Editing a minibinder against a SWIM zinc finger protein

The target is a SWIM zinc finger family protein from Bacteroidota, and the sequence used here may be just one domain of it. Its site combines nonpolar side chains from a helix, a strand and nearby loops with several lysines and arginines.

Target sequence: MSEEQTTQLAPDSSSLKAGKDLANDRKWLNYQSNARVLWGEVQGSGKDPYRTQIDLQNIAFKCSCPSRKFPCKHGLGLLFLVAKKNGEIPQVEAEPTWVSEWMNKRTEKIETKAKKEEA

Starting binder, 70 residues: PPLPPDYAEQLRNLERRLERVRGSGNSRLVREAEKYMRKLRNGEIEDEEDIQEALLAILLLIGEIAENAQ

Predicted complex (target, then binder):
């Protein structure tokens, strides 16, 4: 996902600016990816960090932040960070449970939708 | 059920963005974006993740329409 493509996904200019500001290693407690998902934890305004994840195979976003803008600035920020690093980010096979739960639910949903459309 | 206020505002913003690119002559992509917009407006999509996916689908379609226009 390029910087230009990520810019296109921003719902408004304030989200775009905020997302670009979050494209900084110092903002993220951690971030990793595997072949299907990109995820990270980012410090928000509260005590607990926000959990951000992006389905790389069927583009979708989930974030634990309270924002209802979609995609939120944290998802945009994570994509901008990856673009800034030319895709060179830590690769791990193991997913946190909160990532696997979301991805497995999505996979089941996509398969159910595909079967419904075949019928 | 009506869209939560923040999603409803985002939908209105997407409708405005579509109007800026509608005249490109990509009527098929415009019709598909409008299909998602109607489903959201009519409350046909109730699950929050499905609402988010529909909003993202509209964003991607608008981007494609804009690329083909330019």
């Amino acid at each position: 996902m390029s910087e230009e493509q990520t810019t296109q996904l921003a719902p408004d200019s304030s989200s775009l600016k905020a997302g670009k500001d979050l494209a900084n290693d110092r903002k993220w407690l951690n971030y990793q990816s595997n072949a299907r998902v990109l995820w990270g934890e980012v410090q928000g305004s509260g005590k607990d960090p926000y959990r951000t994840q992006i389905d790389l195979q069927n583009i979708a976003f989930k974030c634990s932040c309270p924002s209802r803008k979609f995609p939120c600035k944290h998802g945009l920020g994570l994509l901008f960070l990856v673009a800034k690093k030319n895709g060179e980010i830590p690769q791990v096979e193991a997913e946190p449970t909160w990532v696997s739960e979301w991805m497995n639910k999505r996979t089941e949903k996509i398969e159910t939708k595909a079967k419904k459309e075949e019928a | 059920p009506p869209l939560p206020p923040d999603y409803a505002e985002q939908l209105r913003n997407l409708e405005r963005r579509l109007e800026r690119v509608r005249g490109s002559g990509n009527s098929r992509l415009v019709r598909e974006a409008e299909k998602y917009m109607r489903k959201l407006r009519n409350g046909e999509i109730e699950d929050e993740e499905d609402i988010q996916e529909a909003l993202l689908a509209i964003l991607l379609l608008i981007g494609e329409i804009a690329e083909n226009a330019q």

All structures here are computed, and each effect on binding is a judgment from a model's assessment of the interface, with nothing measured.

The starting binder docks mainly through helix 3. Its Q52 lies against target F70, L56 against target I59, F61 and F70, and L59 and L60 against target L9. On the same helix, E49 pairs with target K62 and hydrogen bonds to W102, D50 pairs with target K109, and E53 with target R106 and K109. From helix 1, D6 rests on target R68, while Q10 meets target P11 and hydrogen bonds to the F70 backbone.

The first variant, Q10E, ranks about the same as the start. Glutamate keeps the hydrogen bond to the target's F70 backbone but gives up the packing against P11, and the edit is not kept.

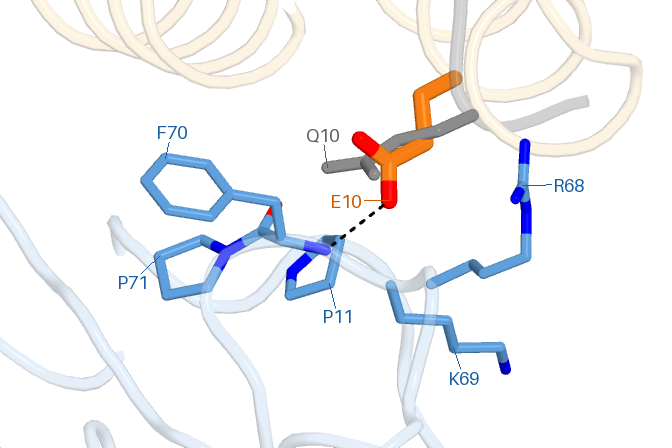
Q10E beside target P11, R68, K69, F70 and P71, with the old side chain gray, the new one orange and target residues blue. Only one of the repeated predictions is pictured each time, with dashes for its possible hydrogen bonds; some don't hold up in repeat predictions, and the text doesn't count them.

D6Q, also on helix 1, leaves the prediction essentially unchanged. Glutamine only grazes target R68, while binder D50 picks up a salt bridge to target K113. The shifts may offset each other, or both may matter little.

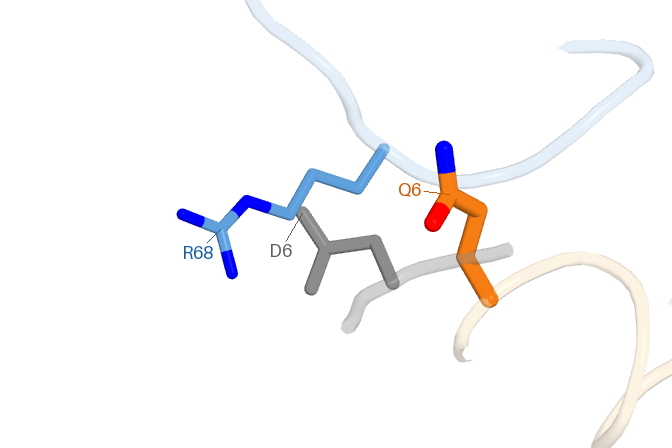
D6Q beside target R68.

M37A comes out level with the start. This helix 2 position has no lasting contact with the target as either residue, so trimming it removes nothing from the interface.

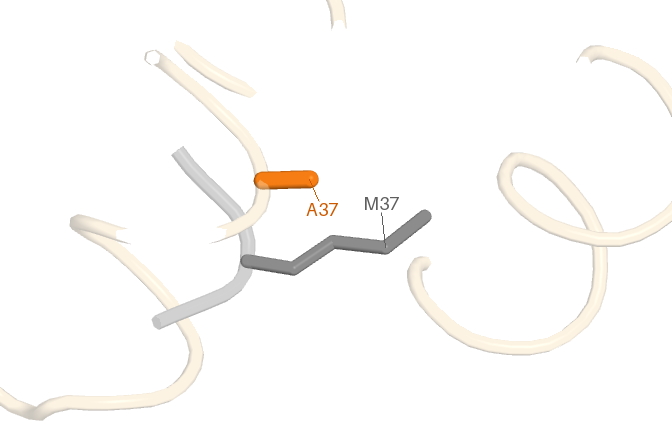
M37A, with no target residue near enough to draw.

E67A is expected neither to help nor to hurt. Near the end of helix 3, neither glutamate nor alanine engages the target steadily.

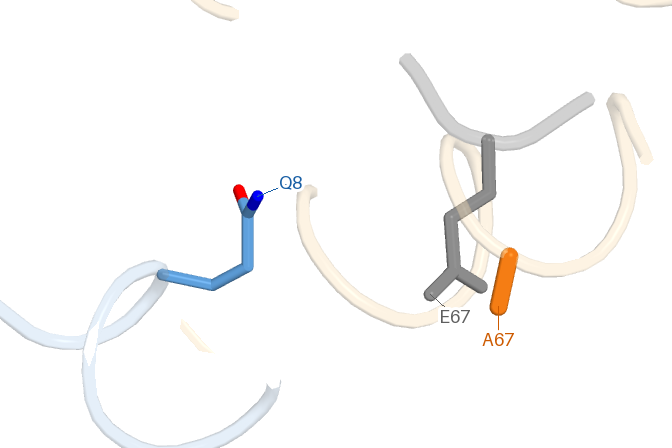
E67A near target Q8.

P4E makes no clear difference to the ranking. Proline in the binder's opening loop only brushes target R68, whereas glutamate forms a salt bridge with it, and binder R17 gains a hydrogen bond to the target's Q8 backbone. Such polar contacts may barely repay the cost of shedding water. The start remains the best design so far.

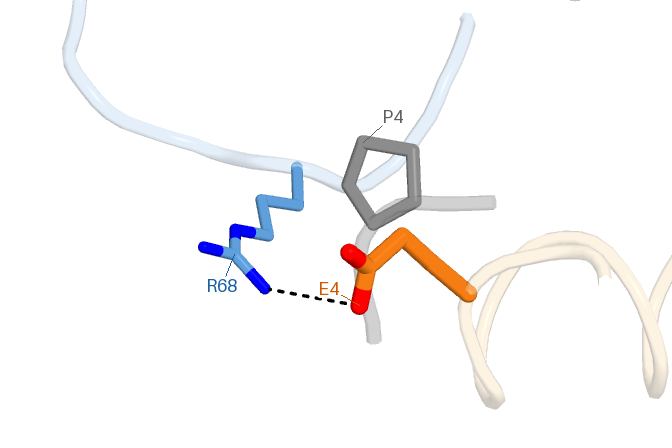
P4E beside target R68.

E53A together with L56R is predicted to impair binding. The model can no longer place the binder reliably, so only the old contacts offer clues. Alanine cannot make glutamate's salt bridges to target R106 and K109, and arginine puts a charge where leucine lay against target I59, F61 and F70. Either could be responsible, and both are dropped.

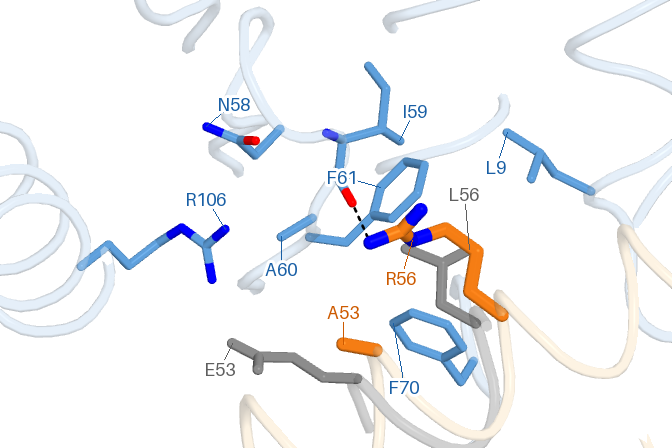
E53A and L56R with target L9, I59, F61, F70 and R106 among the surrounding residues.

L59M ranks better and becomes the best design so far. Methionine at this helix 3 position retains leucine's contact with target L9 and also reaches P71. Its longer, flexible chain probably fits this nonpolar surface more fully, and the gain comes even though binder E49 loses its salt bridge to target K62.

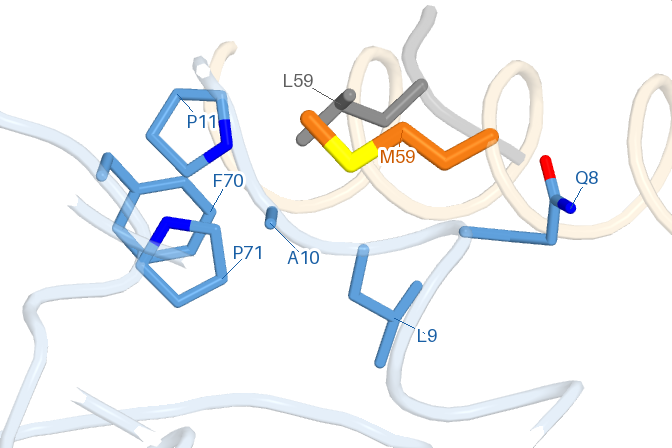
L59M among target Q8, L9, A10, P11, F70 and P71.

On that background, Y7L ranks about the same and is set aside. In helix 1, a glancing contact with target F70 gives way to an equally faint one with R68. Binder L56 also comes off target F70, with no evident penalty.

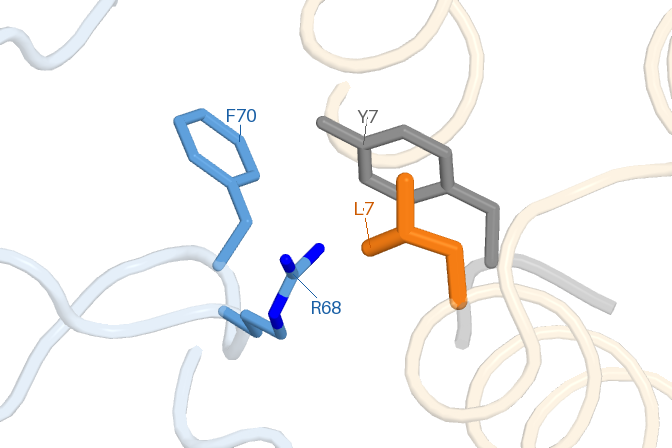
Y7L near target R68 and F70.

E53Y comes out behind in the prediction. In the best design so far, binder E53 only skims target R106, and tyrosine does the same, so the contacts do not explain the drop. One possibility is that a negative charge is useful near this basic target helix even without a steady salt bridge.

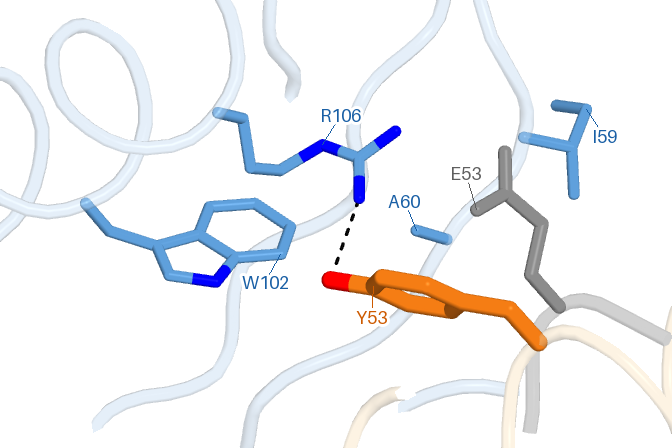
E53Y with target I59, A60, W102 and R106.

Q52W is predicted to weaken binding. Tryptophan keeps glutamine's contact with target F70 and adds K62, and binder E49 regains its salt bridge to that lysine. However, binder L56 leaves target F70 and binder L60 leaves target L9. The bulky ring may be making its own contacts at the expense of how the rest of helix 3 sits.

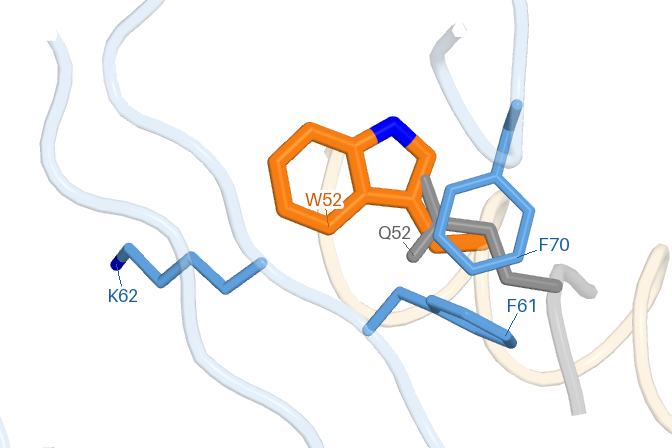
Q52W beside target F61, K62 and F70.

The variant with D50S and E53K ranks far worse, and its docking is too uncertain to interpret. Previously binder D50 paired with target K109, and E53 lay at the edge of target R106. Removing both acids and adding a lysine plausibly turns attraction into repulsion, though the edits' shares cannot be separated. L59M is still the only edit carried forward.

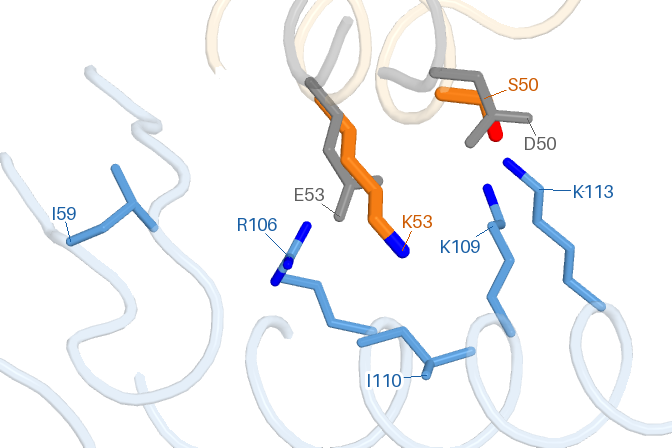
D50S and E53K with target I59, R106, K109, I110 and K113.

E53D is predicted to strengthen binding and is kept. Aspartate forms a salt bridge with target R106, which glutamate only skimmed. Binder E49 also recovers its pairing with target K62, and binder L56 adds contact with target A60. The charge is unchanged, so the benefit is probably geometric, with the shorter acid letting helix 3 settle more comfortably.

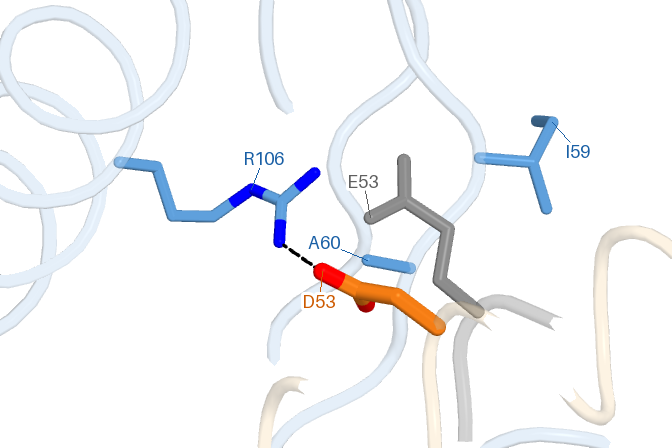
E53D beside target I59, A60 and R106.

E49R combined with the reversal D53E falls far behind the best design so far. Position 53 still pairs with target R106, but arginine at 49 loses the salt bridge to target K62 and finds no stable partner. Binder D47, in the preceding loop, also loses its bridge to target K109. A positive charge facing lysine is a likely cost, but giving up aspartate may contribute too. Neither edit is kept.

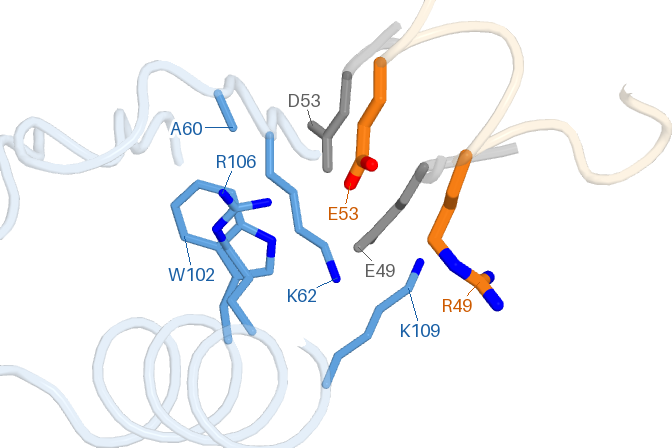
E49R and D53E with target A60, K62, W102, R106 and K109.

L56T with E67R comes out ahead, and both are carried forward. Leucine touched target I59, A60, F61 and F70, whereas the smaller threonine touches only I59. Arginine at 67 just reaches target Q5, where glutamate had no steady partner. These contacts do not readily explain the gain, and neither edit can be credited alone.

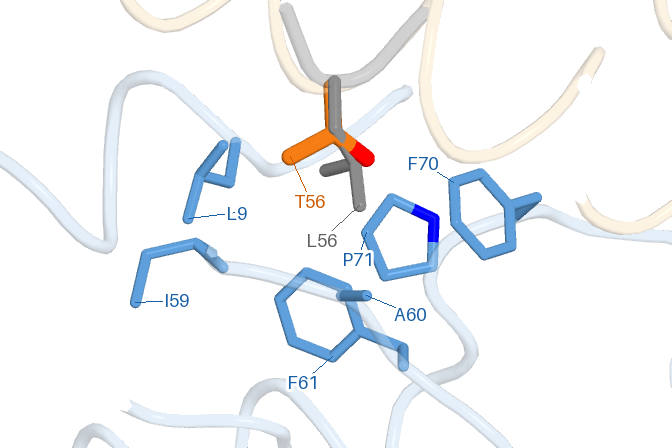
L56T among target L9, I59, A60, F61, F70 and P71.

S27P has no appreciable effect on predicted binding and is left out. Serine and proline at this helix 2 position both lack any sustained target contact.

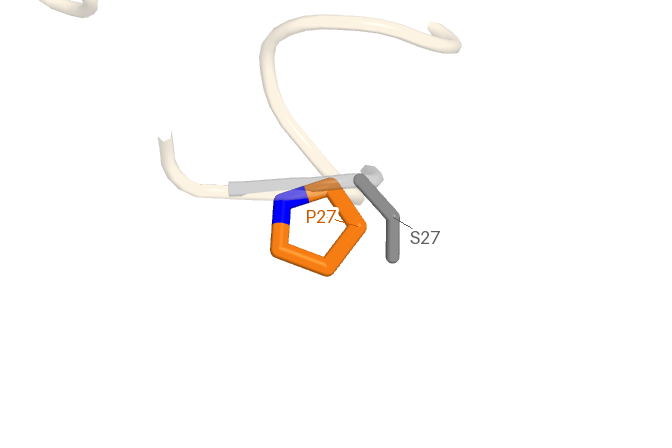
S27P, with no target residue close enough to show.

Q10L with A66K is predicted to improve binding, giving a new best design so far. Leucine trades the hydrogen bond to the target's F70 backbone for packing against P11 and F70, whose rings suit a nonpolar neighbor. On helix 3, lysine lightly touches target Q8, where alanine had no steady contact. Binder Y7 also settles onto target F70, and binder D50 gains a salt bridge to target K113. The new packing is a plausible cause, but neither edit is tested separately.

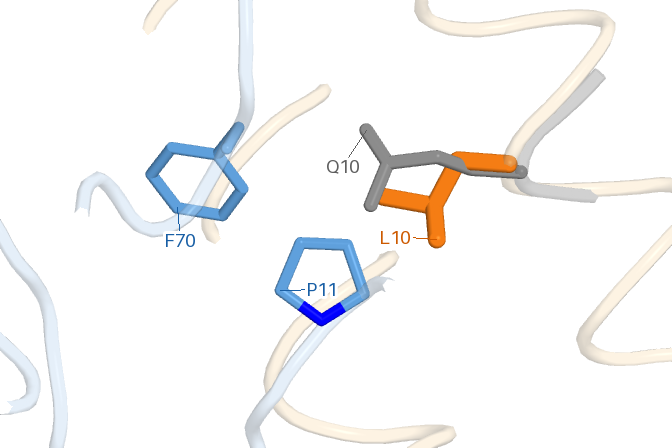
Q10L beside target P11 and F70.

L60F with R67W is expected to hurt badly. Phenylalanine keeps leucine's contacts with target L9 and I59 and adds M1, while tryptophan loses the packing that binder R67 by now makes against target Q5. Crowding at 60 or the lost contact at 67 could be to blame, and both edits are discarded.

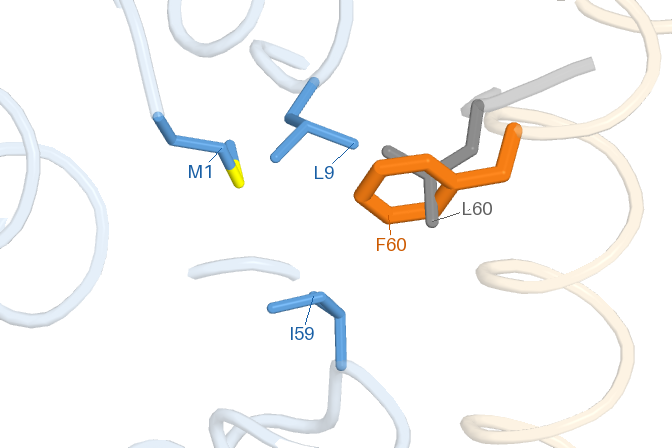
L60F with target M1, L9 and I59.

The best design overall carries Q10L, E53D, L56T, L59M, A66K and E67R. It ranks far better than the start, and its interface is predicted with confidence.

Final sequence: PPLPPDYAELLRNLERRLERVRGSGNSRLVREAEKYMRKLRNGEIEDEEDIQDALTAIMLLIGEIKRNAQ

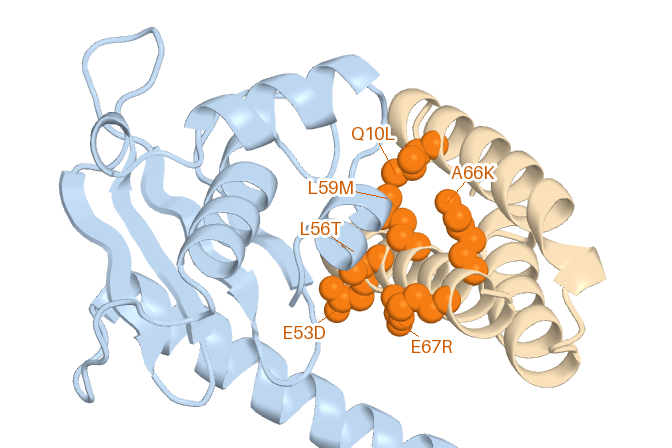
The whole final complex, with the target pale blue, the binder pale orange and side chains that differ from the start as orange spheres.

For this target, the predictions favor a binder with an acidic patch at the start of helix 3 and moderately sized packing residues beyond it. Binder D47 and D50 face target K109, with D50 also reaching K113, binder E49 faces target K62, and position 53 faces target R106, where aspartate is preferred to glutamate. For packing, they favor methionine at binder 59 against target L9 and P71, alongside Q52 on target F70, T56 on target I59 and L60 on target L9 and I59. Helix 1 covers target F70 with Y7 and L10, and its D6 and R17 make polar contacts with target R68 and Q8, respectively. Support for binder L10, T56, K66 and R67 comes only from paired edits.

The predictions disfavor tryptophan at binder 52 and tyrosine at 53. They also disfavor combinations that strip or reverse the patch's negative charge, including the one with arginine at 56, and the pairing of large aromatics at 60 and 67. Added contacts alone are a poor guide, and what appears to count is matching the target's positive charge with side chains that let helix 3 sit well.